# Recognition of FeoA by a nanobody

The starting design is a nanobody that rests with its CDR2 and CDR3 loops against FeoA, a ferrous iron transport protein, here from Actinomycetes.

Target sequence: MTRNLSDCDPGDACTLRRVLGPRPQARRLLELGLVPGTALRVVARGATGGLLVAAGTARVAVDATVARLLVVDAPAAA

Starting nanobody: EVQLVESGGGLVQPGGSLRLSCAASGFTISDYVVAWFRQAPGKEREGVSGILEPFGQTYYADSVKGRFTISSDNAKNTVYLQMNSLRPEDTAVYYCARATPGFVVVDREPSYDYWGKGTLVTVSS

In silico complex, binder last:
């Protein structure tokens, strides 16, 4: 199932598939290590809709706008 | 104007404690990720600890976990780093930084756009 990271809940595991939006923003995410195929685990949701995720040993915080631009695969539902 | 002013550095013996303060102005600390970095002589600046108020989370580098505690006082708009059980390897200039909005890799310098001038911590016999 594909969806935006903004739709994920704390505890969810997912895989980054695509970064939408302007090329400068997408390039910066790639430079910081968020590339397609990266495994993500949602750690927390912020009060304004942002997310904190774990990407390996790194922790990445995104605001609500950026979270809507990150296309992810969720694991198959049970 | 955004400013971050560190204080509380000094000389301390191994095993001692210090509390660093980061007084912020020009923004509300509860709206941002604020972090401490440090740079030892001849080394690259590294992340130490962060307070991620928008997410209700804190972060610690493995080398300081269990010894350092980050906290904040939102009424004073100030972030604190309580450093216990200090070791000579903790000797460094400690910097307070505010992350850019949008996205932040919490322990990486390029995610931070405002930095204080630093406060020196020396741990020596």
């Amino acid at each position: 199932m594909t969806r935006n990271l903004s739709d994920c809940d704390p505890g969810d595991a997912c895989t980054l598939r695509r970064v939408l939006g302007p090329r400068p923003q997408a390039r910066r995410l790639l430079e910081l290590g968020l590339v397609p195929g990266t495994a993500l685990r949602v750690v927390a949701r912020g009060a304004t809709g942002g997310l904190l995720v774990a990407a390996g040993t790194a922790r990445v915080a995104v605001d609500a706008t950026v979270a809507r631009l990150l296309v992810v695969d969720a694991p198959a539902a049970a | 104007e955004v400013q971050l002013v560190e204080s509380g550095g000094g000389l301390v013996q191994p095993g001692g404690s210090l509390r660093l303060s980061c007084a912020a102005s020009g923004f509300t600390i509860s709206d941002y990720v604020v972090a401490w970095f440090r740079q030892a002589p001849g080394k690259e600046r590294e992340g130490v600890s962060g307070i991620l108020e928008p997410f209700g989370q804190t972060y610690y580098a493995d080398s300081v976990k269990g010894r350092f505690t980050i906290s904040s006082d939102n009424a004073k708009n100030t972030v604190y780093l309580q450093m216990n059980s200090l070791r000579p390897e903790d000797t460094a200039v400690y910097y307070c930084a505010r992350a850019t909005p949008g996205f932040v890799v919490v322990d990486r310098e390029p995610s931070y756009d405002y930095w204080g001038k630093g406060t020196l911590v020396t741990v020596s016999s």

Residues are numbered sequentially along each chain, not by an antibody scheme. Every structure and outcome here comes from computer prediction rather than an assay.

The binder's CDR3 runs alongside a target strand, with G102, V104 and V106 forming backbone hydrogen bonds to target D63, A61 and R59. Binder F103, V105 and P110 lean on a neighboring target helix carrying R28, L29 and L32. From CDR2, binder L52, F55 and Q57 cover a patch around the target's own L52. Each design alters the running best, initially this nanobody, and all substitutions are in the binder.

## The CDR2 patch and the CDR3 strand

The first design is F55→L + F103→L. F55 lies across target G46, G50, L51, L52 and A61, while F103 meets target R28, L29, L32 and V62. The predicted effect is a probable impairment. L55 no longer reaches target G46 or L52, L103 misses target V62, and the two chains' L52 residues part. The smaller leucines seem to cover these surfaces less fully.

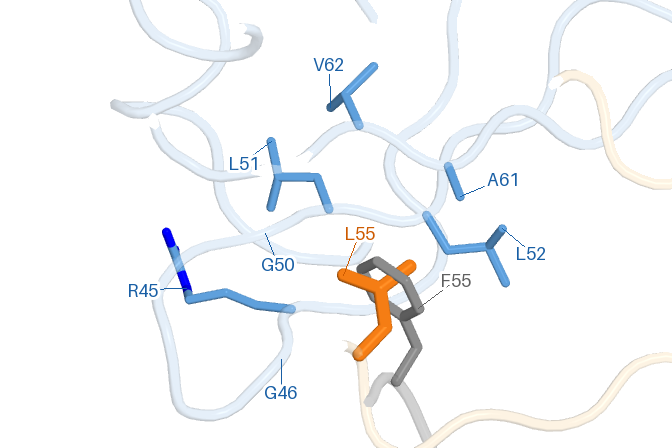
F55→L near target G46, G50, L51, L52 and A61, with the old side chain gray, the new one orange and target residues blue. Each close-up shows one of several predicted models, with close polar atoms joined by dashes; the discussion ignores those that don't recur across predictions.

In P54→V + G102→L, the proline grazes target G46 and A47, and the glycine bonds to the backbone of target D63. The modeled complex suggests that the pair loosens binding. L102 keeps that bond and V54 merely brushes the same loop, now including T48, so the contacts leave the loss unexplained.

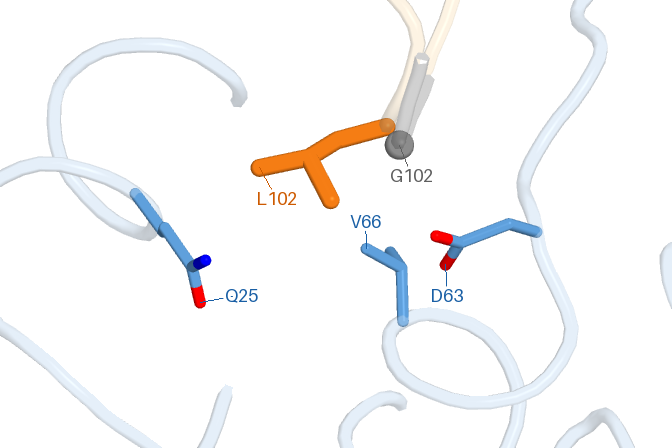
G102→L with target Q25, D63 and V66.

F103→Y + V104→L alters the helix-facing ring and the adjacent valine, which pairs with target A61. What this variant is predicted to do to binding is reduce it. L104 keeps the pairing and adds side-chain contact with A61, while Y103 trades target L32 for V66. A hydroxyl may be poorly suited to these oily surroundings.

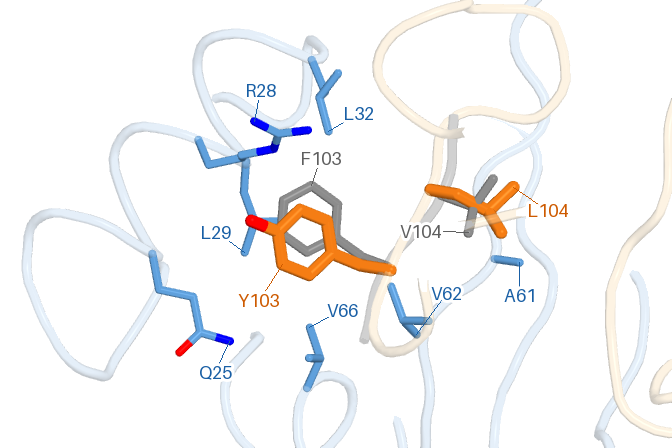
F103→Y + V104→L with target R28, L29, L32, A61, V62 and V66.

V104→Y + V106→Q replaces the valines paired with target A61 and R59, the second of which also rests against that arginine. The model expects binding to fall. No reliable pose emerges. Valine favors an extended backbone, so losing both may unsettle the strand.

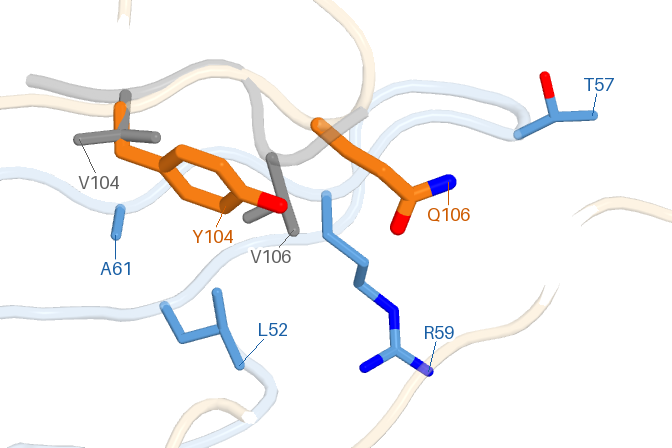
V104→Y + V106→Q with target L52, R59 and A61.

L52→F + V106→L enlarges the binder's contacts with target L52 and R59. With these substitutions, the binder may well bind less avidly, by prediction. Its placement is again uncertain; crowding at either site is plausible but cannot be confirmed.

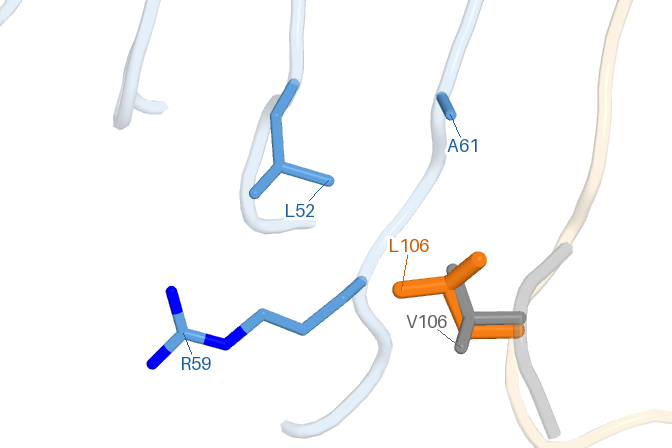
V106→L with target L52, R59 and A61.

## The helix face

P110→S + S111→T concerns the far end of CDR3. P110 touches target L32 and hydrogen-bonds through its backbone to target R28, while S111 skims both. The forecast is a probable improvement, and this design becomes the running best. S110 retains the bond, T111 takes over contact with L32, and binder V104 settles against target A61. Threonine's extra methyl group may suit the leucine, though the serine could contribute too.

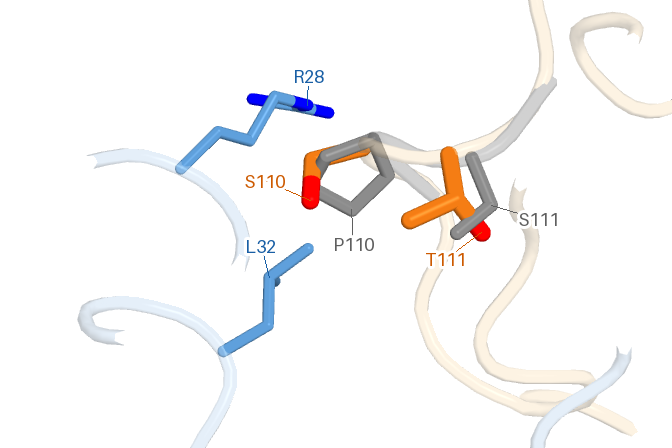
P110→S + S111→T with target R28 and L32.

L52→Q + T111→N puts amides where the binder touches target L52 and L32. The modeled complex suggests that this greatly loosens binding. No pose can be trusted, but polar groups would be poor partners for either leucine.

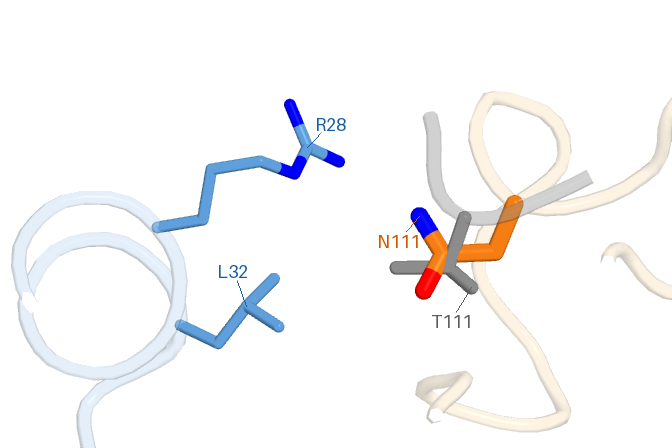
T111→N with target R28 and L32.

## Around the binder's aromatic rings

In V33→L + P54→T, the CDR1 valine has no lasting target contact and the proline only grazes target G46 and A47. The variant's predicted effect is to reduce binding. L33 stays out of contact, while T54 gains a backbone bond to target A47 and binder F55 reaches target A44 and R45. However, binder F103 shifts toward target R28 and away from L34 and V60, which it touches in the running best. That lost hydrophobic contact may outweigh the gains.

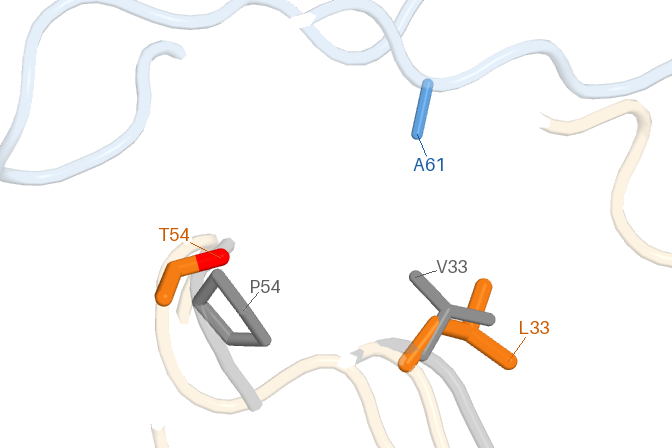
V33→L + P54→T with target A61.

F55→Y + G102→P changes the ring spanning target G46 to A61 and the glycine paired with target D63. The model expects binding to fall. Y55 bonds to the backbone of target V62 but leaves G46, and binder V104 loses its side-chain contact with target A61. P102 preserves the D63 bond. The hydroxyl may displace the ring, or proline may constrain the loop unfavorably.

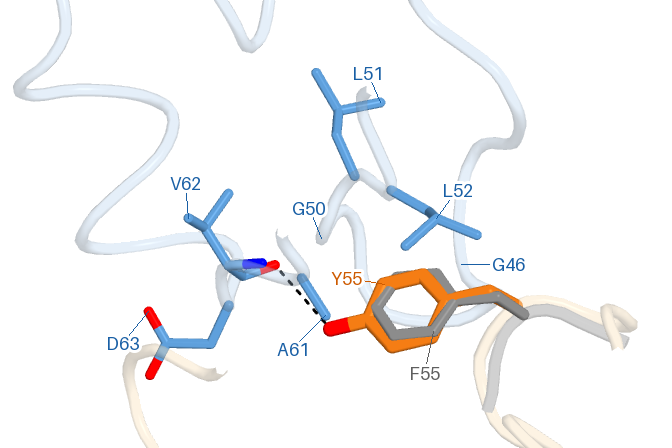
F55→Y with target G46, G50, L51, L52, A61 and V62.

L52→I + F103→H involves the leucine facing target L52 and the ring now seated among target L29, L32, L34, V60 and V62. Going by the prediction, the binder may well bind far less avidly. I52 keeps its partner, but H103 retains only L29, and binder S110 loses its bond to target R28. New contacts from binder F55 to target A44 and binder R108 to target E31 do not compensate. Histidine is probably too polar for this hydrophobic hollow.

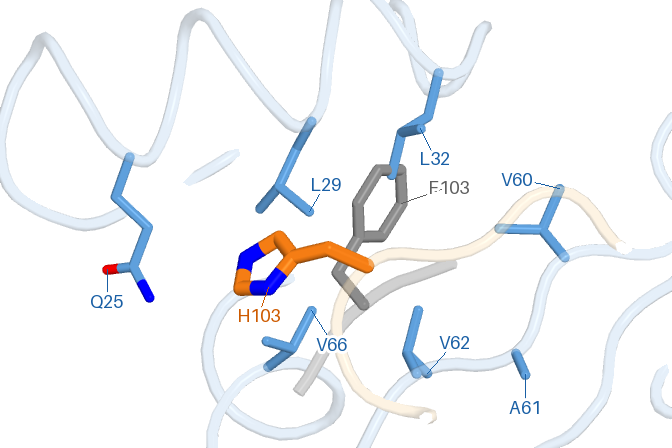
F103→H with target L29, L32, V60 and V62.

F55→W + S110→N enlarges both the ring on the CDR2 patch and the serine whose backbone holds target R28. The computed result is a probable impairment. Yet N110 keeps the bond, and W55 keeps phenylalanine's partners while adding target V62 and a hydrogen bond to the backbone of target L51. These contacts offer no explanation for the decline.

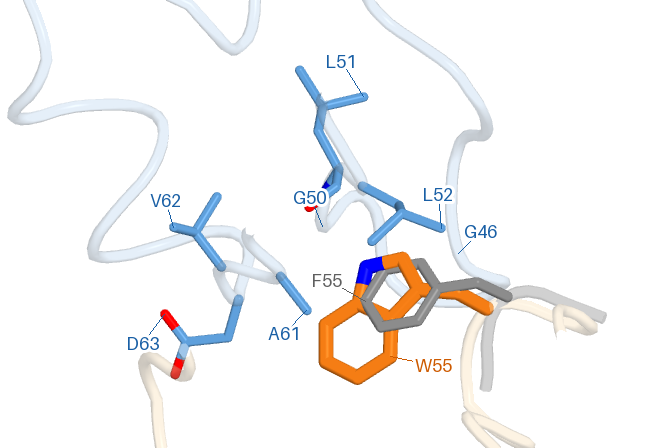
F55→W with target G46, G50, L51, L52, A61 and V62.

F55→I + R108→L replaces the same ring and an arginine that lightly touches target E31 and L32. The modeled complex suggests much looser binding. I55 misses target G46 and A61, binder Q57 leaves target L52, and L108 only brushes target L32, although binder P54 gains a backbone bond to target T48. A branched side chain probably cannot lie across this glycine-rich patch as a flat ring does.

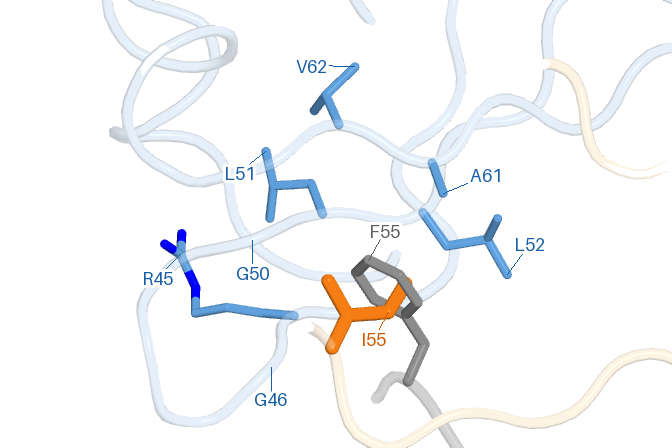
F55→I with target G46, G50, L51, L52 and A61.

V105→E + S110→Y changes a valine resting on target L32 and V60, along with the serine bonded to target R28. What the variant is expected to do to binding is reduce it sharply. The prediction finds no dependable pose. Burying a carboxylate against nonpolar residues would be costly, and tyrosine may crowd the helix.

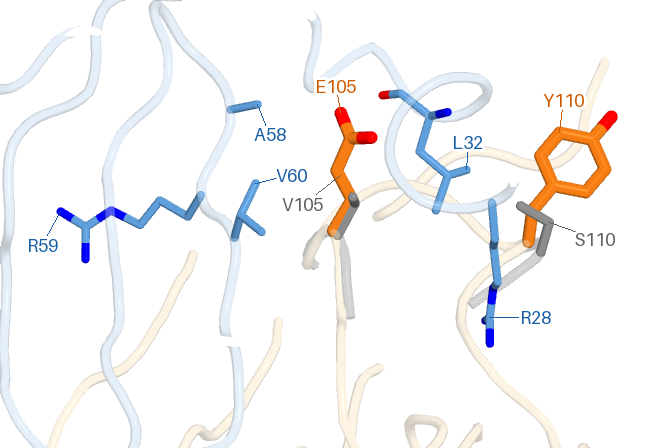
V105→E + S110→Y with target R28, L32 and V60.

## The T48 loop and the hollow beside the helix

P54→E + A99→G replaces the proline at the fringe of target G46 and A47 and an alanine with no steady target contact. The model expects binding to rise, so both substitutions join the running best. E54 lies against target G46 and hydrogen-bonds to both the backbone and side chain of T48. Binder F55 extends to target A44 and R45, while binder V104 loses side-chain contact with target A61. Glutamate plausibly suits this polar loop, although G99, still out of contact, could help through flexibility.

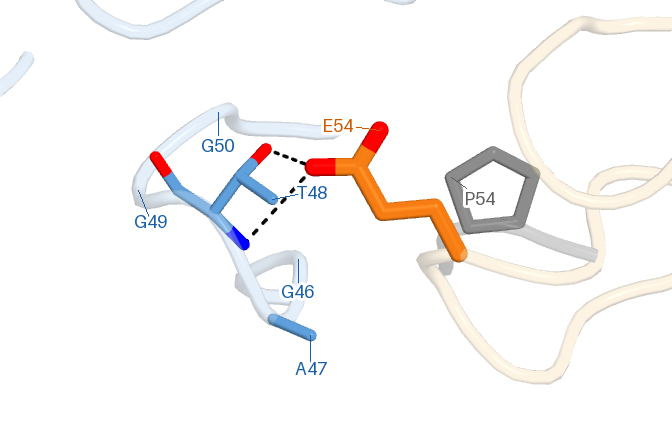
P54→E with target G46, A47 and T48.

In E53→Q + F103→I, the glutamate makes no consistent target contact, and the ring occupies the hollow of target L29, L32, L34, V60 and V62. With this pair, the binder is predicted to bind more avidly, and it becomes the running best. I103 keeps all those partners except L34, and binder V105 regains target L32. Q53 remains off the target. The hollow apparently needs no aromatic ring, though the gain could also come from removing the neighboring loop's E53 charge.

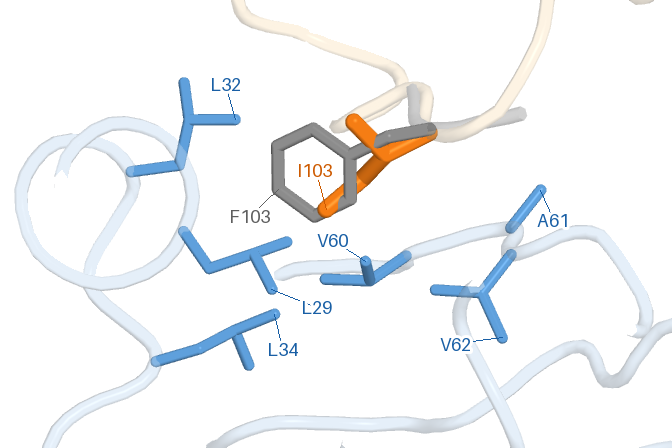
F103→I with target L29, L32, L34, V60 and V62.

L52→R + R108→K alters the leucine on target L52 and an arginine that now rests on target L32. The prediction is a probable impairment, and a large one. Neither new residue holds a steady contact, though binder E54 adds a bond to the backbone of target A47. A charge likely suits target L52 poorly, and lysine lacks arginine's flat face for lying against L32.

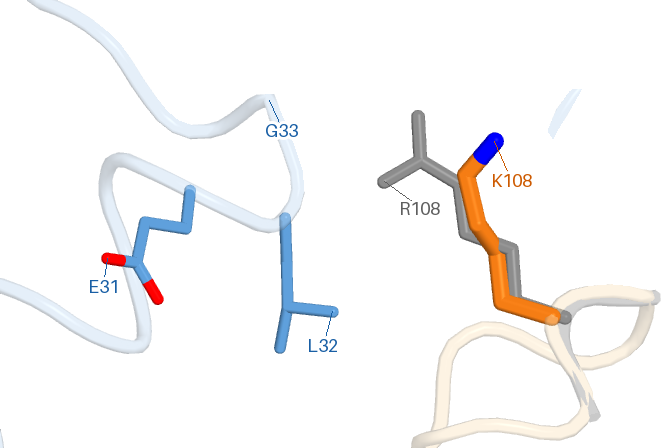
R108→K with target E31 and L32.

E54→L + I103→V changes the glutamate bonded to target T48 and the isoleucine among target L29, L32, V60 and V62. The modeled complex suggests essentially unchanged binding, and the running best stays. L54 gives up the T48 bonds but makes a backbone bond to target A47, while V103 loses only V60. The glutamate's bonds therefore appear replaceable, at least in this combination.

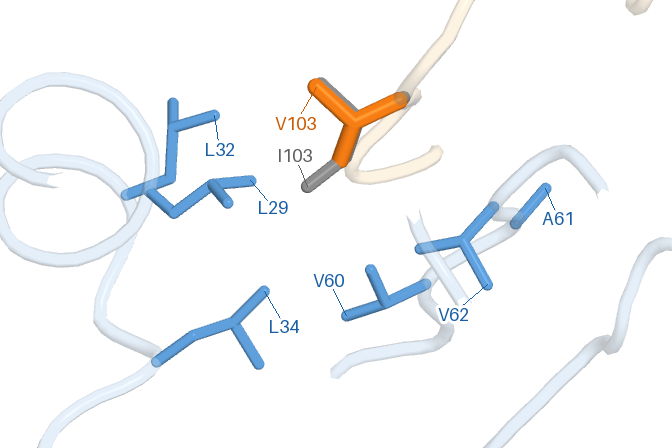
I103→V with target L29, L32, V60 and V62.

## What FeoA asks of a binder

The best design overall carries E53→Q + P54→E + A99→G + F103→I + P110→S + S111→T. It is predicted to bind far better than the start, with a confidently modeled interface.

Final nanobody: EVQLVESGGGLVQPGGSLRLSCAASGFTISDYVVAWFRQAPGKEREGVSGILQEFGQTYYADSVKGRFTISSDNAKNTVYLQMNSLRPEDTAVYYCARGTPGIVVVDRESTYDYWGKGTLVTVSS

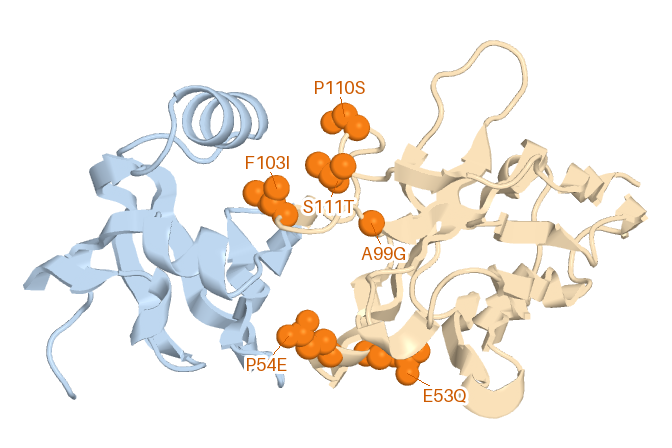
The final complex, with the target pale blue, the binder pale orange and side chains that differ from the start as orange spheres.

Because substitutions came in pairs, individual preferences are inferences. The predictions favor a CDR3 strand paired with target R59, A61 and D63, keeping binder G102, V104 and V106. Toward the helix, they favor a nonpolar side chain at binder position 103, with isoleucine or valine serving well, and V105, R108 and T111 gathered around target L32. A small serine at binder position 110 preserves the backbone bond to target R28.

In CDR2, they favor leucine at 52 and phenylalanine at 55, beside Q57; every design replacing either of the first two fares worse. Binder position 54 accepts glutamate or leucine against the target's T48 loop.

The predictions discourage polar or charged groups at binder positions 52, 103 and 105, and bulkier residues along the paired strand. They also caution against trading hydrophobic fit for an extra hydrogen bond.